# Tuning an antibody against a Ferrimonas YcfL family protein

The target is a YcfL family protein from Ferrimonas.

Target sequence: MRALILGLLLVIGGCSSQTAGIAVRSDTTEVRVDSYAVADDITLAEVKQRNVGGMLQGSALIISTTSTDRYWQYKFTFFDVEGFPIEVDSSNWVPLNLHGGEQRALQATANNAGAISFELVVRPATDE

Starting antibody Fv, with heavy (HC) and light (LC) chains each numbered sequentially: VH: EVQLQQSGAELVRPGALVKLSCKASGFSPDEPLFHWVKQRPEQGLELIGWIYLENGNTIYDPKFQDKASITADTSSNTAYLQLSSLTSEDTAVYYCARRGKKRRLYWGQGTTLTVSS VL: DIKMTQSPSSMSASLGESVTITCKASRDIYKLLSWYQQKPWKSPKTLIYYTDNLEDGVPSRFSGSGSGQDYSLTISSLESDDTATYYCLQWALAPFTFGSGTKLELK

Co-folded model of the target and the binder:
Amino acid sequence: MRALILGLLLVIGGCSSQTAGIAVRSDTTEVRVDSYAVADDITLAEVKQRNVGGMLQGSALIISTTSTDRYWQYKFTFFDVEGFPIEVDSSNWVPLNLHGGEQRALQATANNAGAISFELVVRPATDE
Amino acid sequence: EVQLQQSGAELVRPGALVKLSCKASGFSPDEPLFHWVKQRPEQGLELIGWIYLENGNTIYDPKFQDKASITADTSSNTAYLQLSSLTSEDTAVYYCARRGKKRRLYWGQGTTLTVSS
Amino acid sequence: DIKMTQSPSSMSASLGESVTITCKASRDIYKLLSWYQQKPWKSPKTLIYYTDNLEDGVPSRFSGSGSGQDYSLTISSLESDDTATYYCLQWALAPFTFGSGTKLELK
């Protein structure tokens, strides 16, 4: 029991990652902040969705609030009416290089007509 | 050491256009974000939007998108707020504020705008 | 948009009392909340950033707390210099929104 606790503590301490970021949900515009450092450096705005040809299209504006170039990645995850994520295997992190003060529209379209909402997550690039 | 100097009070007629200014001194080049804030008499504060000085990128509160235009002149370290189609609802004190690290705000002294028919 | 409900709208209290001002967000704002003090005829001044961090030069009788949707500013041992209007501001999602303000007066 004590050896397992020590092992878990070492794993938690040694495996802790600074790949946390910020997220927003389209259906509630709820913001989740997993990293205050990321929240200092970017802002999300204009979170929108629409149906195009029976598929959900999501968008958001990301703004760098730093004075320097930064390397980010983002991911859209789509959800069905019951709140389950869909198309998980095809949902990938997309690299995003932002100059200081740059703003950029991010957009994705679901490949499943069951999608009714999305989550956008932004975090630092993983090779850092 | 950090100072924000805003332009003087304005008295204007409805329907007119006005341009307010905010000149910064003592700021680090890496703190390039300015906000504009409206405060009506006996009412609270409303954030109009902000600008990144180096490239002019702006974000507006949607209620101000058709009312306000925020611009900047990087050579003079000055931000501007232009308000159009003025009405009595635009009568307010307008503040500029610099955004520093941890989203702290450093405020100018305010500019009183009076729209009177 | 995130609505900030600030209460009370005004209050009176005596020197040396402790008072608490609250802001409730319409959704989780993850401690991305600041507090400002505005004295009559003056521009606002930052008191607290990120819920509970005192700005340099702010007396330690000011403190902030909260998480999720519920946040508070506490002033312990009121002094005459504390007569002002106090505002919260959320930084979680643009457009960033202020609370409606709390006017504090001494009895």

Every structure and outcome here is a computational prediction, and none comes from an assay.

## Around target D40 and T65

The first mutant pairs HC R99Y with LC Y50N. HC R99 only grazes target T65, while LC Y50 hydrogen bonds to target D40. Predicted affinity falls sharply. No reliable pose emerges, so the contacts cannot say which mutation is responsible.

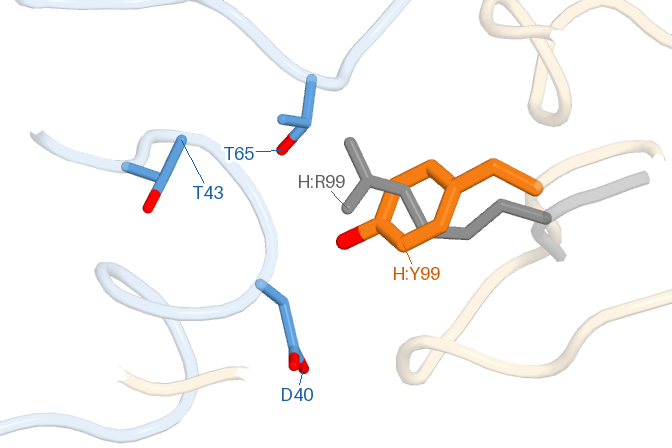
HC R99Y near target D40, T43 and T65, with the old side chain gray, the new one orange and the target blue. In every panel, a dashed line is a polar contact in that particular model; the text goes by what most predictions agree on, which may be fewer bonds.

Next come HC L33F and HC I59T, where the leucine rests on target T65 and the isoleucine on target I63. The swap is expected to leave a much weaker binder. HC F33 spreads over target T65, T66 and G101, and HC T59 trades its packing for a hydrogen bond to target Q103. The ring may be too bulky, or the lost hydrophobic contact may matter.

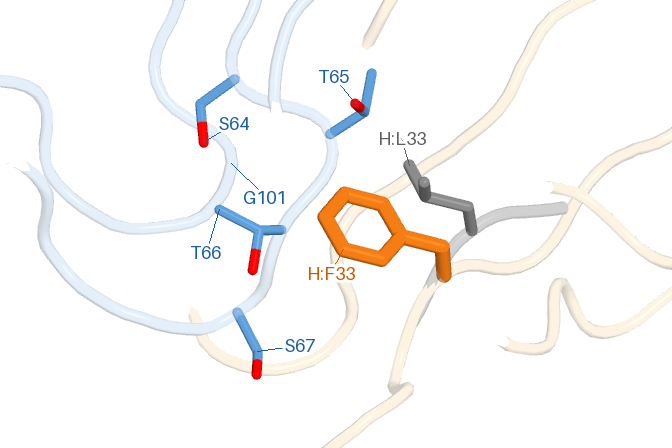
HC L33F beside target T65, T66 and G101.

## LC 93 and the flanking loops

LC Y50E replaces the hydrogen bond partner of target D40, and LC L93Y replaces a leucine lying against target V31 and L44. The change badly hurts predicted binding. There is no trustworthy pose, though putting glutamate near an aspartate could well cause repulsion.

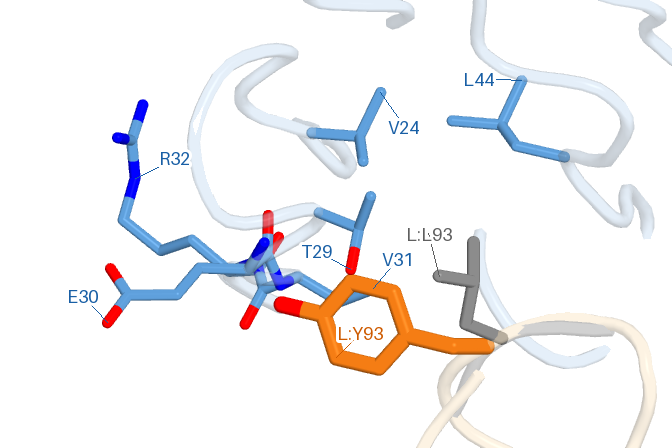
LC L93Y laid onto the earlier design's pose, near target V31 and L44.

LC L93F alters the same leucine, this time with HC Y52D, which removes a ring packed against target S67, G100 and G101. The modelled hold becomes far looser. Again the pose is too uncertain to explain the loss.

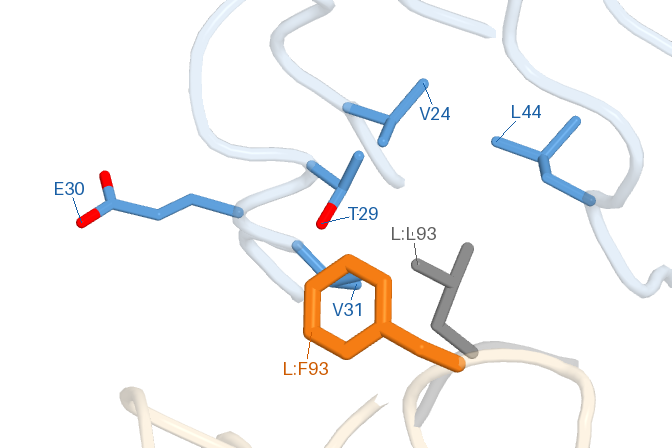
LC L93F laid onto the earlier design's pose, near target V31 and L44.

HC R99Y returns alongside LC K31R. The original residues only brush target T65 and Y36, respectively. This mutant is predicted to underperform the best design so far, still the starting antibody. Both replacements remain marginal, but HC R103 loses its hydrogen bond to target T43, suggesting an indirect cost.

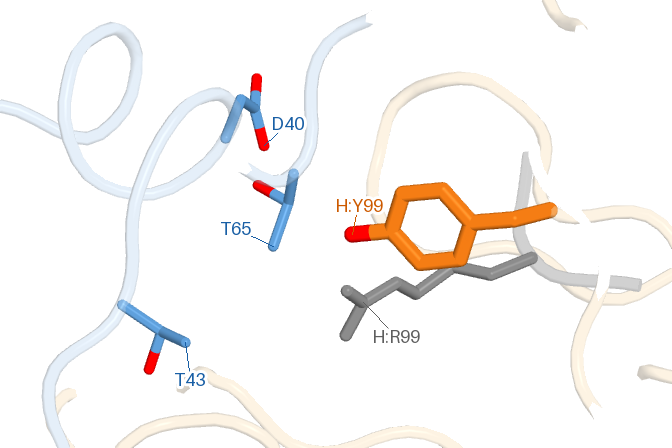
HC R99Y near target D40, T43 and T65.

## The target's V31 to Y36 stretch and the G101 edge

HC N55S changes a residue that hydrogen bonds to the backbone of target G100. With it comes LC Y30S, removing a ring that covers target V31, R32 and V33. Predicted affinity improves, and this becomes the best design so far. HC S55 hardly reaches the target. LC S30 keeps the backbone bond to target Y36 and adds a hydrogen bond to the V33 backbone. A small hydroxyl may fit this strand better, although the two mutations share the credit.

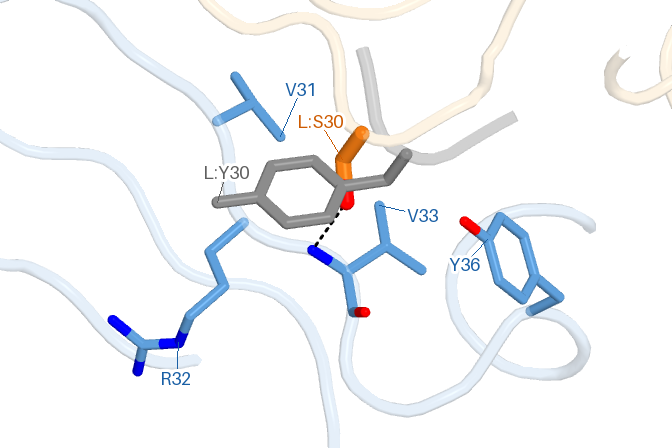
LC Y30S against target V31, R32, V33 and Y36.

LC S30Y undoes that serine, while HC N57L replaces an asparagine bonded to the backbone of target G101. The result is predicted to bind much more weakly. HC L57 packs against target E102 and Q103, and the tyrosine again covers target V31. Neither keeps its predecessor's bond to the G101 or V33 backbone, which plausibly outweighs the added packing.

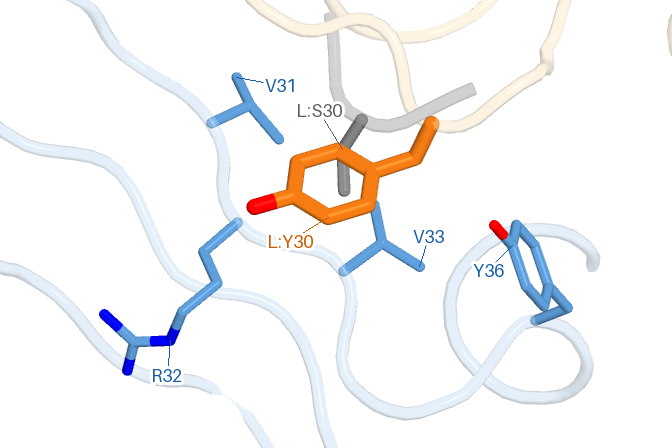
LC S30Y against target V31, R32, V33 and Y36.

LC S30N and LC L93F alter the serine at target V33 and the leucine at target V31 and L44. The pair is very damaging to computed binding. With no dependable pose, it is unclear whether the asparagine, the ring or both are at fault.

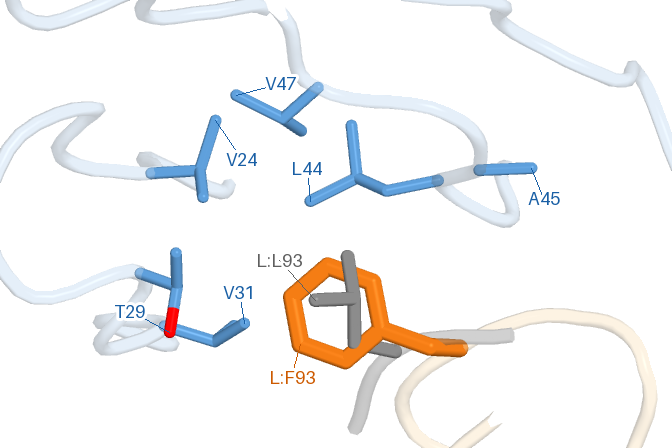
LC L93F near target V31 and L44.

The next mutant combines HC Y52H and LC K31I. The tyrosine now bonds to the backbone of target T66 and packs on T66, G100 and G101, while the lysine skims target Y36. The modelled grip tightens, and both mutations join the best design so far. HC H52 hydrogen bonds to the backbones of both T66 and G101, as a compact ring with two nitrogens can, and LC I31 packs on Y36. HC R99 also gains a bond to the target D40 backbone. Any of these could contribute.

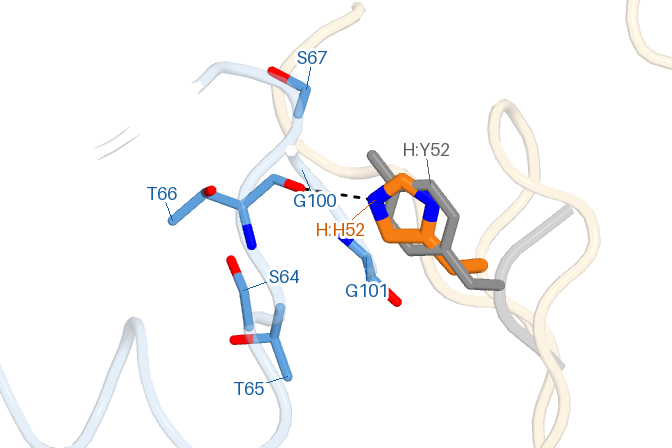
HC Y52H among target T66, G100 and G101.

## Charges around the rim

HC D30Q changes a residue at the fringe of target S67. LC D28R reverses a negative charge sitting against target E30. In the predictions, this mutant roughly matches the best design so far and is not kept. LC R28 forms a salt bridge with E30, and HC Q30 stays peripheral. However, the backbone bond from LC 28 to target V31 disappears, as does LC L32's packing on target Y36, perhaps cancelling the gain.

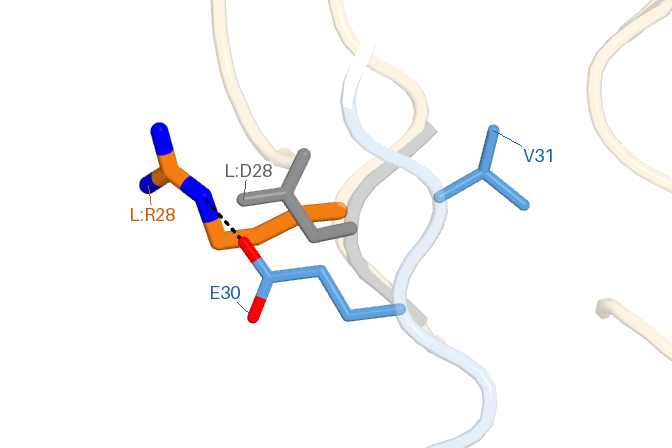
LC D28R beside target E30 and V31.

HC R99M removes an arginine that now forms a salt bridge and a hydrogen bond with target D40. It comes with LC L93Y, at the leucine touching target V31 and L44. Computed affinity drops. HC M99 makes no lasting contact, while LC Y93 keeps both of the leucine's partners. Losing the charge is a plausible cause, but LC D28 and S30 also give up contacts with the target's V31 to V33 strand.

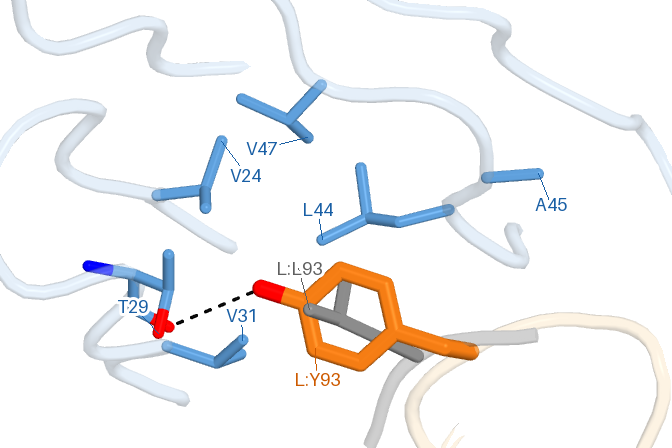
LC L93Y near target V31 and L44.

HC L33D and LC I31N put polar groups in place of hydrophobic side chains resting on target T65 and Y36, respectively. The swap is expected to give a stronger binder, and it becomes the best design so far. Both new residues make only glancing contact, but HC R99 gains a hydrogen bond to T65. The aspartate may help position that arginine, though the contacts do not establish this.

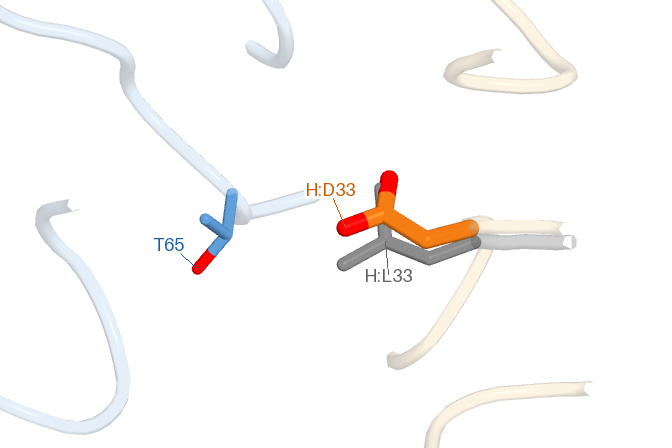
HC L33D beside target T65.

## Along the target's Y36 to D40 helix

HC P29I replaces a proline whose backbone bonds to target S67, and LC L32F enlarges a leucine nestled against target V33, Y36 and A39. The change hurts predicted binding severely. HC I29 has no steady contact, and LC F32 loses Y36. HC W50 also leaves target T43, and LC R27 drops its bonds to target T28 and T29. A reshaped loop or an oversized ring may be shifting the whole fit.

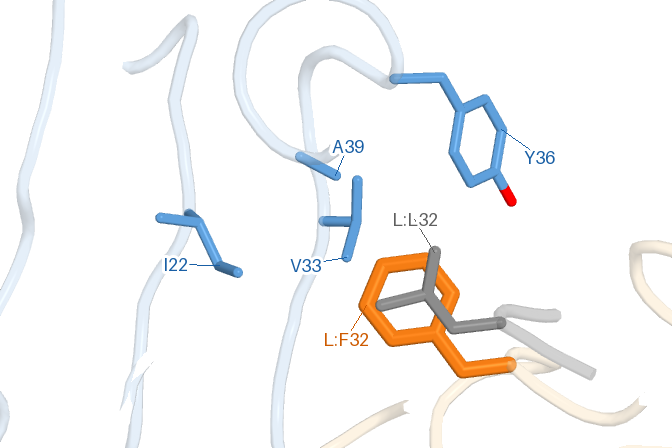
LC L32F among target V33, Y36 and A39.

LC S30F replaces the serine bonded to the target V33 backbone. LC Y50R replaces a tyrosine that packs on target Y36 and D40 and hydrogen bonds to D40. The modelled hold is far looser. LC R50 makes a salt bridge with D40, but LC F30 lacks the serine's bond to V33. Hydrogen bonds to target T29, T43 and G101 vanish too, suggesting that the larger side chains disturb the wider interface.

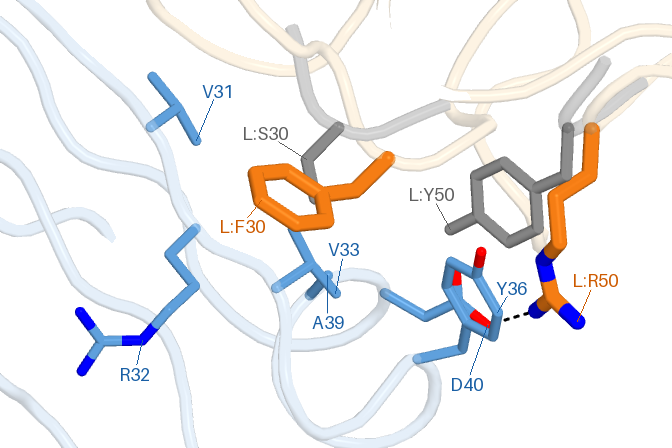
LC S30F and LC Y50R near target V33, Y36 and D40.

## What this target wants

The overall best design carries HC L33D, Y52H and N55S with LC Y30S and K31N. It is predicted to bind far better than the starting antibody, with a confidently modelled interface.

Final sequence: VH: EVQLQQSGAELVRPGALVKLSCKASGFSPDEPDFHWVKQRPEQGLELIGWIHLESGNTIYDPKFQDKASITADTSSNTAYLQLSSLTSEDTAVYYCARRGKKRRLYWGQGTTLTVSS VL: DIKMTQSPSSMSASLGESVTITCKASRDISNLLSWYQQKPWKSPKTLIYYTDNLEDGVPSRFSGSGSGQDYSLTISSLESDDTATYYCLQWALAPFTFGSGTKLELK

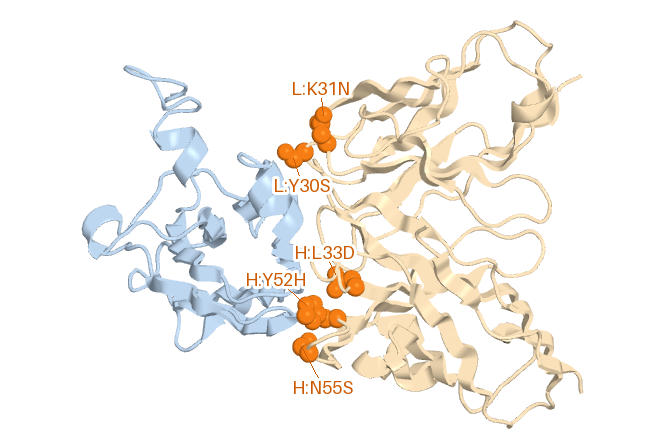
The final complex, with the target pale blue, the binder pale orange and side chains that differ from the start as orange spheres.

The predictions favor compact polar side chains that reach the target's backbone: serine at LC 30 for target V33, histidine at HC 52 for target T66 and G101, and asparagine at HC 57 for G101. They also favor keeping arginine at HC 99, near target D40 and T65, and tyrosine at LC 50, against target Y36 and D40. Small polar residues suit HC 33 and LC 31, where direct contact is slight.

The favored packing comes from leucines at LC 32, against target V33, Y36 and A39, and LC 93, against target L44, with HC I59 on target I63. Positions that were never varied also carry the interface: HC R103 bonds to target A39, I42 and T43, HC W50 and LC F96 pack on T43, and LC R27 bonds to target T28 and T29.

The predictions argue against aromatic rings at LC 30, 32 and 93 or HC 33 and 99, and against trading backbone hydrogen bonds for extra packing. New salt bridges to target E30 or D40 come with no net gain. Because every mutant changes two positions, these preferences are inferences from pairs.